# Side-chain swaps in a minibinder against a Sphingobacterium substrate-binding protein

The target is the iron complex transport system substrate-binding protein from Sphingobacterium.

Target sequence: MEEFNFYTNLYKEKLQNAPHEAEYLDEEINILIHKLKFIPQEQRPTVLIVEQRSGFEPIYNDQLLDSVQIAGGSLLQEKFDNPSTLLIVQDNERLYGELSVLLEDDLLARTNAVLANQVYIIQKNDLGLNKEDFLEDVEICAEILQPKYFIYGHQGKDWVKFDLA

Starting binder, 73 residues: EVVFEATDAEELREEMEEFFEEVAELPDRASRRERFRAIPRNLLRAFKKAGMSRKEALSFFSLFGEEYDELLS

Backbone model:
């Protein structure tokens, strides 16, 4: 079992200050870990997360790393690696008018994510930025990355698939 | 909530033009922004229903962006 440094530190902090919240977090996170324990590596999507507010620059931090990994994926750090899944963090509704420029970029257009139509808009604009939302961030990622195993009710509210024929 | 009933690209373009005309009649930016909030989700549903190609769908989103800039900028 891989060590999750951000999650472990969050759990320890909550155990001191809000033990009932810590127990709930531990129970919910361990459900995901146990359900995904035996999934082979080829079923673990590689994920690039970019945000509208920064001009679609990749985001990478310890919270996102653990959120994606617990949710059954592998977070990419490098700009325009070839992800199997692309998450776009929305800042505002203007995003949709910017998607043609983003998705017609030769490098991005050729990724497995775009070619396989695995592009998702994240409506929670602070994904990975608020430690109090860690469980919600994990659940959002799990619904997207491992939809066979997880339904939490975030679809349509916190994320949508950019599904074009 | 905005619902597009179009079954092809030509009908969808007409419905979008009508929608933007309706939004332009709203008196303030807050009202216009509220009407724009549901549009992307309803457009995605309409593209799928109409069987539109990626290129066609992106052209409609480019139109959305132009109207967003005009009505909410």
């Amino acid at each position: 079992m891989e060590e999750f440094n951000f999650y472990t530190n969050l759990y320890k902090e909550k155990l001191q200050n809000a033990p009932h919240e810590a127990e709930y977090l531990d129970e919910e996170i361990n459900i995901l870990i146990h359900k995904l324990k035996f999934i082979p590596q080829e079923q673990r999507p590689t994920v690039l997360i970019v945000e509208q507010r920064s001009g679609f620059e990749p985001i990478y931090n310890d919270q996102l790393l653990d959120s994606v990994q617990i949710a059954g994926g592998s977070l990419l750090q490098e700009k325009f690696d070839n992800p199997s899944t692309l998450l776009i963090v929305q800042d505002n509704e203007r995003l949709y008018g910017e998607l043609s420029v983003l998705l017609e970029d030769d490098l991005l257009a050729r990724t497995n994510a775009v070619l396989a139509n695995q592009v998702y808009i994240i409506q929670k604009n602070d994904l990975g930025l608020n430690k109090e939302d860690f469980l919600e961030d994990v659940e959002i990622c799990a619904e997207i990355l491992q939809p066979k195993y997880f339904i939490y009710g975030h679809q349509g509210k916190d994320w949508v698939k950019f599904d074009l024929a | 909530e905005v619902v597009f009933e179009a079954t092809d690209a030509e009908e969808l373009r007409e419905e979008m033009e009508e929608f933007f005309e309706e939004v332009a009649e709203l008196p303030d930016r807050a009202s216009r922004r509220e009407r724009f909030r549901a549009i992307p989700r309803n457009l995605l549903r309409a593209f799928k229903k109409a069987g539109m190609s990626r290129k066609e769908a992106l052209s409609f989103f480019s139109l959305f962006g132009e109207e967003y800039d005009e009505l909410l900028s």

Nothing here has been tested at the bench, and all structures and effects on binding are computed predictions.

## Helices 2 and 3 of the binder

The first mutant combines P40W and R41S, on binder helix 2, and is a poorer predicted binder than the starting design. Originally, Pro40 rests against target Tyr96 and Arg41 donates a hydrogen bond to the backbone of target Gly156. The mutant cannot be placed reliably, so its contacts are unknown. Tryptophan may be too bulky, or serine too short to replace arginine, but the effects cannot be separated. The starting design remains the reference, the best design so far, on which each new mutant is built and against which it is compared.

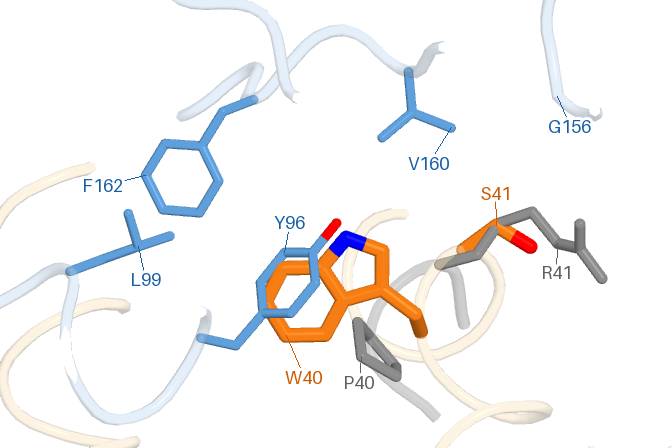
P40W and R41S laid onto the earlier pose near target Tyr96, Gly156 and Val160, with old side chains gray, new ones orange and target residues blue. Only one of the repeated predictions is pictured each time, with dashes for its possible hydrogen bonds; the text counts only contacts that most of the models share.

On helix 3, F61Y together with Y68D is predicted to destabilize the complex severely. Binder Phe61 lies against target Tyr96 and Phe162, and binder Tyr68 against target Glu93 and Arg94. Again the mutant's position is uncertain. A hydroxyl at 61 could be costly in aromatic surroundings, while aspartate at 68 gives up a broad ring and might bring negative charge near Glu93. Neither swap is kept.

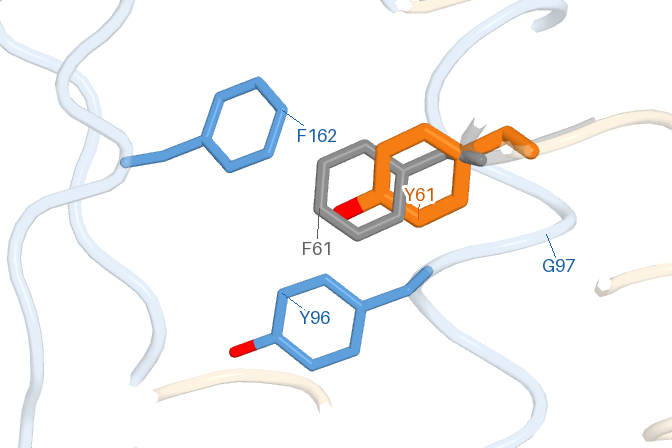
F61Y laid onto the earlier pose, with target Tyr96, Gly97 and Phe162.

The pair G65A and Y68R comes out behind in the prediction. In the reference, binder Gly65 only grazes target Arg94 and Gly97, near the surface covered by Tyr68. With no dependable pose for the mutant, explanations are tentative: a methyl group may crowd the approach of the helices, or arginine may be repelled by Arg94. Both mutants lacking Tyr68 fare poorly, though each carries a second swap. The reference is unchanged.

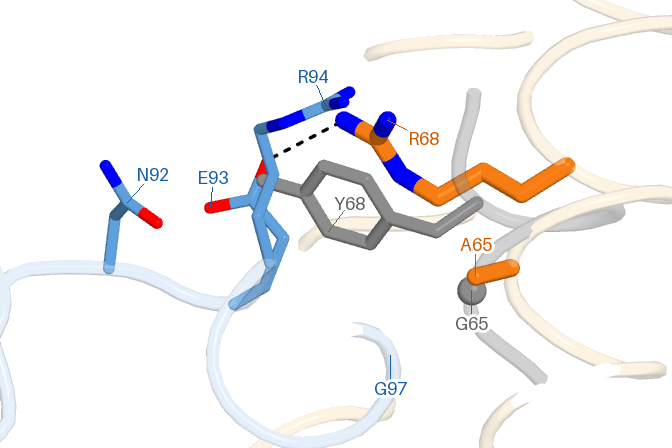
G65A and Y68R, with target Asn92, Glu93, Arg94 and Gly97.

Combining K48Q on helix 2 with L58F on helix 3 gives a better predicted binder. Lys48 forms a salt bridge with target Asp163, whereas Gln48 only brushes Lys161, Asp163 and Leu164. Leu58 contacts target Leu99, Ser100, Glu104 and Phe162, and Phe58 initially settles against Ser100 and Glu104.

Nearby, binder Leu43 reaches target Tyr96 and binder Phe61 reaches Leu99. Binder Pro40 and Ala57 lose their contacts with Tyr96 and Leu164 respectively, and binder Arg54 loses a hydrogen bond to the backbone of target Val114. These shifts do not readily explain the gain, although a broad ring may suit the target's helical surface, and exposed salt bridges often contribute little. Both swaps enter the reference, with neither credited alone.

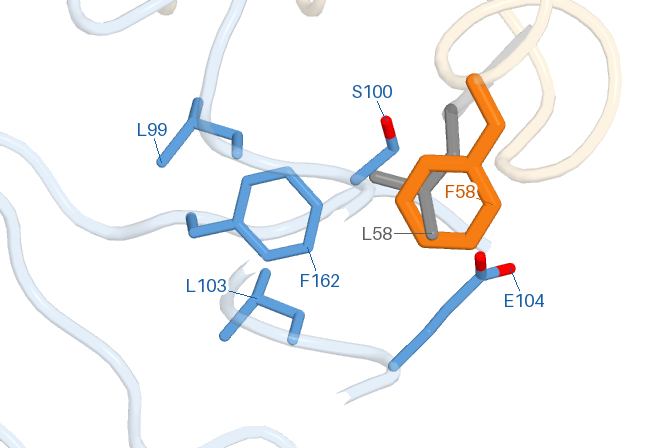
L58F, with target Leu99, Ser100, Leu103, Glu104 and Phe162.

## Around target Val160, Ser100 and Tyr96

The predicted effect of R41L with S53T is positive. In the current reference, Arg41 lies against target Gln123, with a backbone hydrogen bond between them. Leu41 instead meets Val160, on a target strand, a natural pairing of aliphatic side chains. In the binder loop before helix 3, Ser53 has no lasting contact, and Thr53 just skims target Leu164 and Ala165.

Binder Arg54 recovers its bond to Val114 and Pro40 now meets target Glu93 and Tyr96, while the recently gained contacts of Leu43 and Phe61 disappear. The new nonpolar pairing and a better-seated loop are both plausible causes. The two swaps are carried forward.

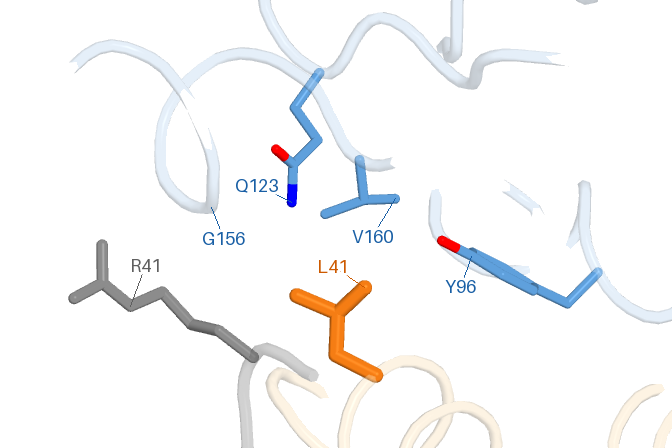
R41L, with the old binder laid onto the new pose, near target Tyr96, Gln123, Gly156 and Val160.

The single swap L41V leaves the prediction essentially level. The shorter valine gives up leucine's contact with target Val160 and only lightly meets Tyr96 and Gln123. The Val160 contact therefore seems dispensable, which cautions against using it to explain the preceding gain. The reference keeps Leu41.

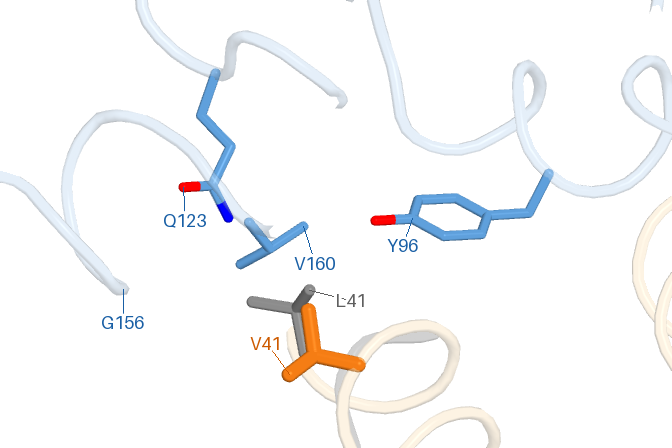
L41V, with target Tyr96, Gln123, Gly156 and Val160.

S62N, on helix 3, is predicted to stabilize the complex. Binder Ser62 makes a hydrogen bond to target Ser100 in the starting design, but in the present reference it scarcely reaches that residue. Asn62 restores the bond. Its amide extends farther than a serine hydroxyl and can donate or accept, so it probably spans the gap more comfortably. With no accompanying swap, the gain belongs to Asn62, which joins the reference.

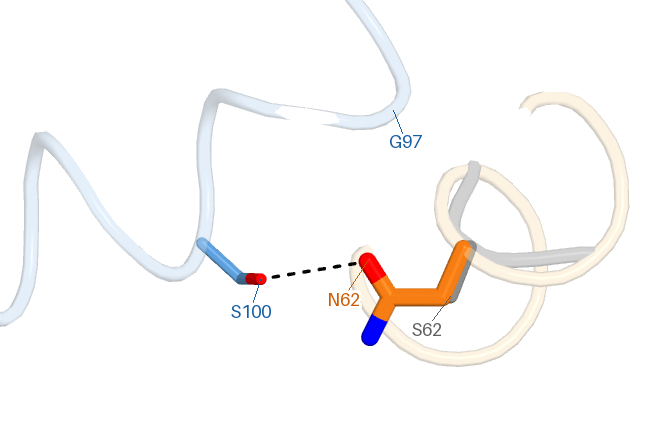
S62N, with target Gly97 and Ser100.

The mutant P40A comes out ahead in the prediction. Pro40 contacts target Glu93 and Tyr96; Ala40 retains only Tyr96, and binder Tyr68 gains a contact with target Asn92. Alanine favors helical structure and supplies the backbone NH that proline lacks, so helix 2 may sit more easily while still offering a small nonpolar group to the tyrosine ring. A preference for small size would also fit the earlier tryptophan mutant. Ala40 is retained.

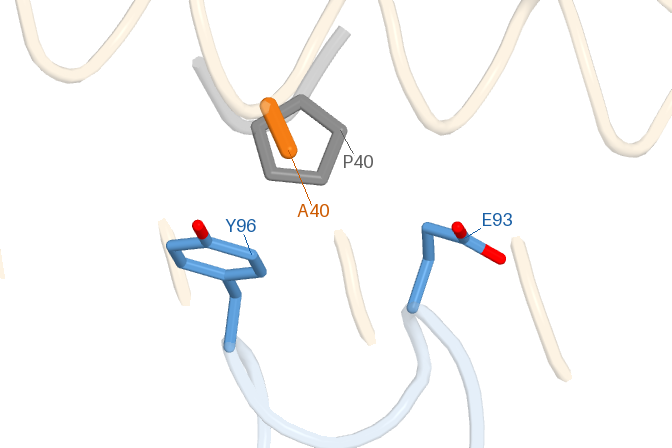
P40A, with target Glu93 and Tyr96.

With L41F, the predicted effect is strongly negative. Phenylalanine contacts target Val160 just as leucine does, so the contacts leave the result unexplained. Since valine and leucine perform about equally, one inference is that the site accepts modest aliphatic groups but accommodates a large, rigid ring badly. Leu41 stays.

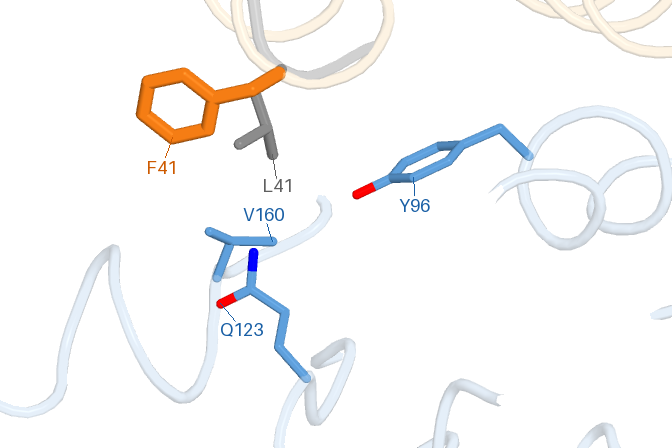
L41F, with target Tyr96, Gln123 and Val160.

F61L, on helix 3, yields a poorer predicted binder. Leu61 keeps phenylalanine's partners, target Tyr96 and Phe162, although binder Tyr68 loses touch with Asn92. Leucine presumably fills the space less completely and cannot make ring-to-ring interactions. Aromatic character may not be the whole requirement, given the earlier result with tyrosine, but that swap was not tested alone. The reference keeps Phe61.

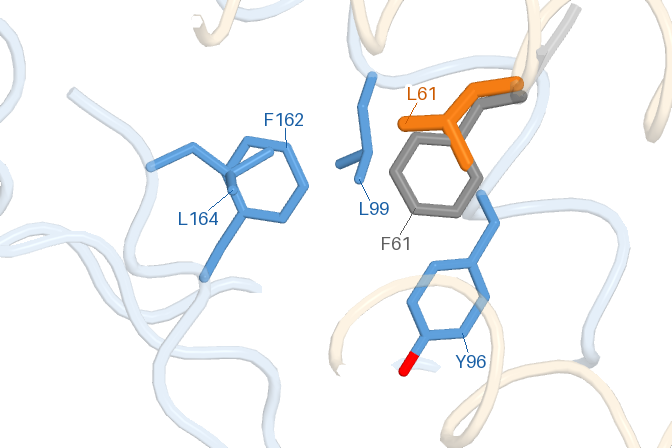
F61L, with target Tyr96, Leu99, Phe162 and Leu164.

## The binder's loops and outlying positions

F19Y on helix 1, paired with M52L in the loop before helix 3, comes out far behind in the prediction. Neither residue at 19 has a stable contact with the target, and both residues at 52 merely skim target Leu164 and Ala165. The differences appear elsewhere. Binder Leu43, Leu44 and Ala57 gain contacts with target Tyr96, Val160 and Leu164 respectively. However, binder Leu41 leaves Val160, Arg54 no longer lies against Leu164, and Gly65 loses a backbone hydrogen bond with target Arg94. This suggests an indirect effect through the binder's own packing. Both swaps are discarded.

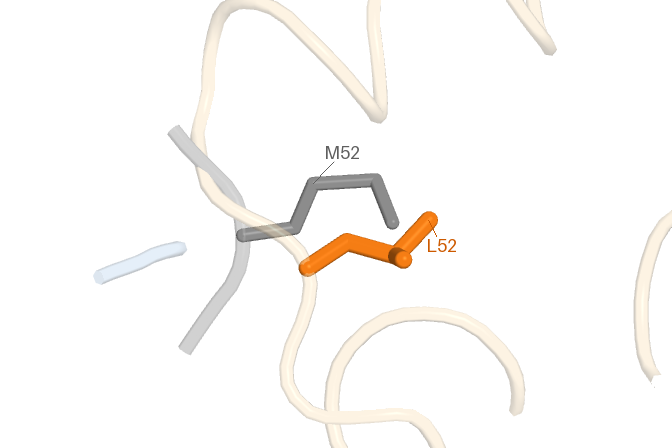
M52L, with no target residue near enough to be drawn.

The loop swaps D28T and M52L together make a much poorer predicted binder. Position 28 has no regular target partner before or after, and Leu52 retains only a faint contact with Ala165. Binder Arg33 gains a salt bridge with target Glu93, and Leu43 and Phe61 reach Tyr96 and Leu99 respectively. Meanwhile, Leu41 again leaves Val160, and Arg54 pulls away from target Phe162 and Leu164.

As the swap shared by both mutants, M52L is the likelier cause, though it is never isolated. Branched leucine may fit the loop less well than flexible methionine and so displace nearby Arg54. The reference stands.

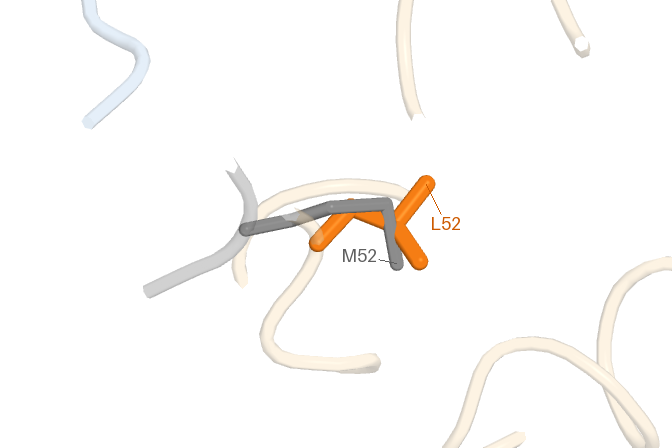
M52L in the mutant that also carries D28T, with no target residue within drawing range.

S31E, on helix 2, is predicted to destabilize the complex. Neither side chain engages the target steadily. Binder Ala40 gains a contact with target Glu93 and Tyr68 loses its contact with Asn92, small shifts that offer no clear explanation. The added negative charge may be unfavorable near an acidic target, or serine may better support the local helix. Ser31 is kept.

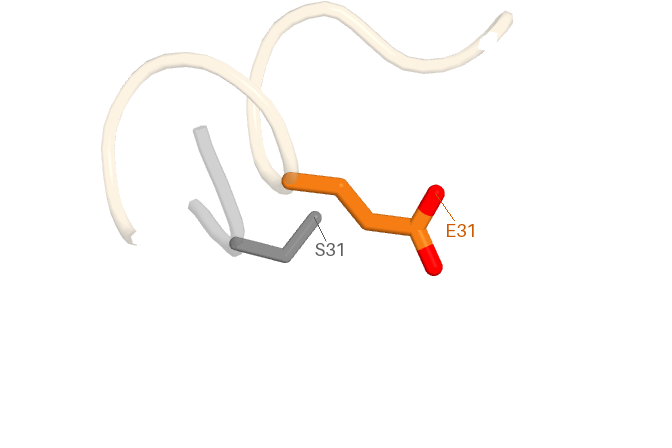
S31E, with no target residue close enough to show.

## Against the target's C-terminal segment

The loop mutant T53N falls far behind in the prediction. Thr53 lightly contacts target Leu164 and Ala165, and Asn53 only Ala165. The larger changes are on binder helix 2: Ala40 leaves Tyr96 while Phe36 reaches it, Leu41 moves from Val160 to Gly156, and Leu44 exchanges Leu164 for Val160. Serine and threonine often cap the start of a helix through their hydroxyl. Asparagine can cap too, but its different geometry may reshape this turn and reseat the binder. Thr53 remains.

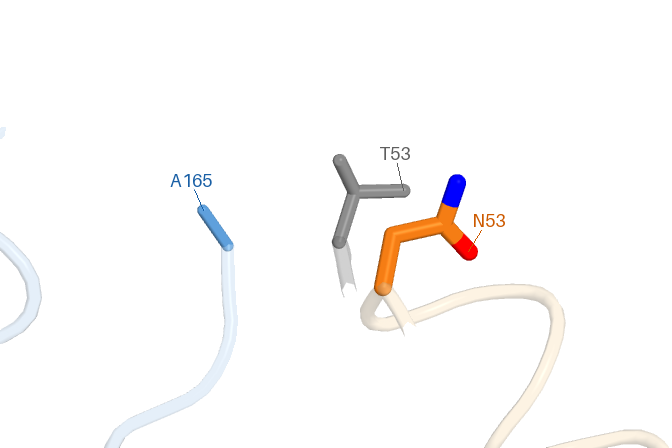
T53N, with target Ala165.

R54L, on helix 3, has a large negative predicted effect. Arg54 hydrogen-bonds to target Asn117 and to the backbones of Val114 and Leu164, lies against Phe162 and Leu164, and makes a main-chain hydrogen bond with Ala165. Leu54 offers only nonpolar contact with Leu103 and Phe162. Binder Phe58, which in the reference now reaches target Leu99 and Phe162, loses both, and Tyr68 loses Asn92. Arginine probably suits this site because its aliphatic stem covers hydrophobic surface while its guanidinium group satisfies polar atoms. The reference retains it.

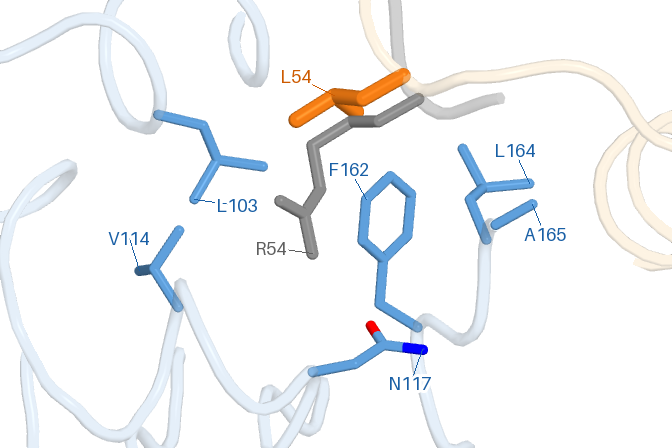
R54L, with target Leu103, Val114, Asn117, Phe162, Leu164 and Ala165.

L44F, on helix 2, is predicted to destabilize the complex greatly. Leu44 nestles against target Phe162 and Leu164. Phe44 keeps Phe162 but trades Leu164 for Tyr96, Leu99 and Ile121, and binder Phe61 also reaches Leu99. At the same time, binder Leu41 leaves Val160, and the hydrogen bonds from binder Asn62 to target Ser100 and from binder Gly65 to target Arg94 are lost. The larger ring appears to act as a wedge, gaining local contact at the expense of the wider fit. Leu44 stays.

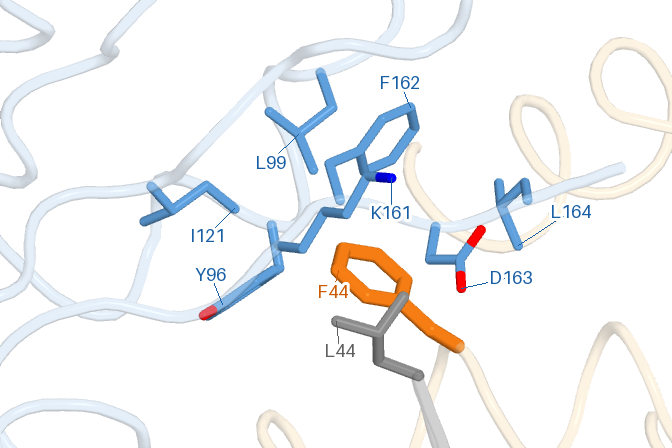
L44F, with target Tyr96, Leu99, Ile121, Phe162 and Leu164.

## What the target asks of a binder

The best design carries P40A, R41L, K48Q, S53T, L58F and S62N. It is a far better predicted binder than the starting design, and its interface is modelled with confidence.

Final sequence: EVVFEATDAEELREEMEEFFEEVAELPDRASRRERFRAIALNLLRAFQKAGMTRKEAFSFFNLFGEEYDELLS

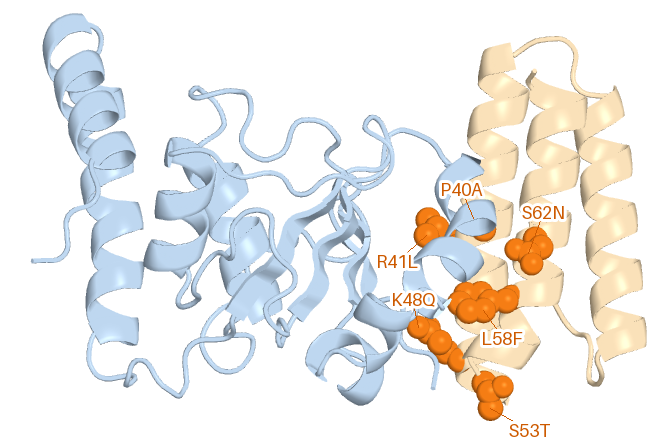
The whole final complex, with the target pale blue, the binder pale orange and side chains that differ from the start as orange spheres.

The predictions favor a closely fitted nonpolar center over target Tyr96, Leu99, Phe162 and Leu164. On the binder, this means small alanine at 40, a modest aliphatic residue at 41, leucine at 44 and phenylalanine at 61. Phe58, introduced alongside Gln48, covers the target helix from Leu99 to Glu104, while binder Phe47 and Phe64, never varied, contact Leu164 and Tyr96 respectively.

Around this center, they favor polar side chains with the reach to meet their partners, chiefly binder Arg54 at target Val114, Asn117 and the C-terminal backbone, and binder Asn62 at target Ser100. Binder Gln48 bonds to the backbone of target Lys161. Binder Arg37, Gly65, Tyr68 and Asp69 engage the target from Asn92 to Arg94, with Asp69 forming a salt bridge to Arg94, though none is tested singly.

The predictions disfavor phenylalanine at binder positions 41 and 44, leucine at 54 and 61, and glutamate at 31. Less certainly, they argue against a charged residue at 68. They also favor keeping Thr53 and probably Met52, which hardly meet the target but appear to position the residues that do.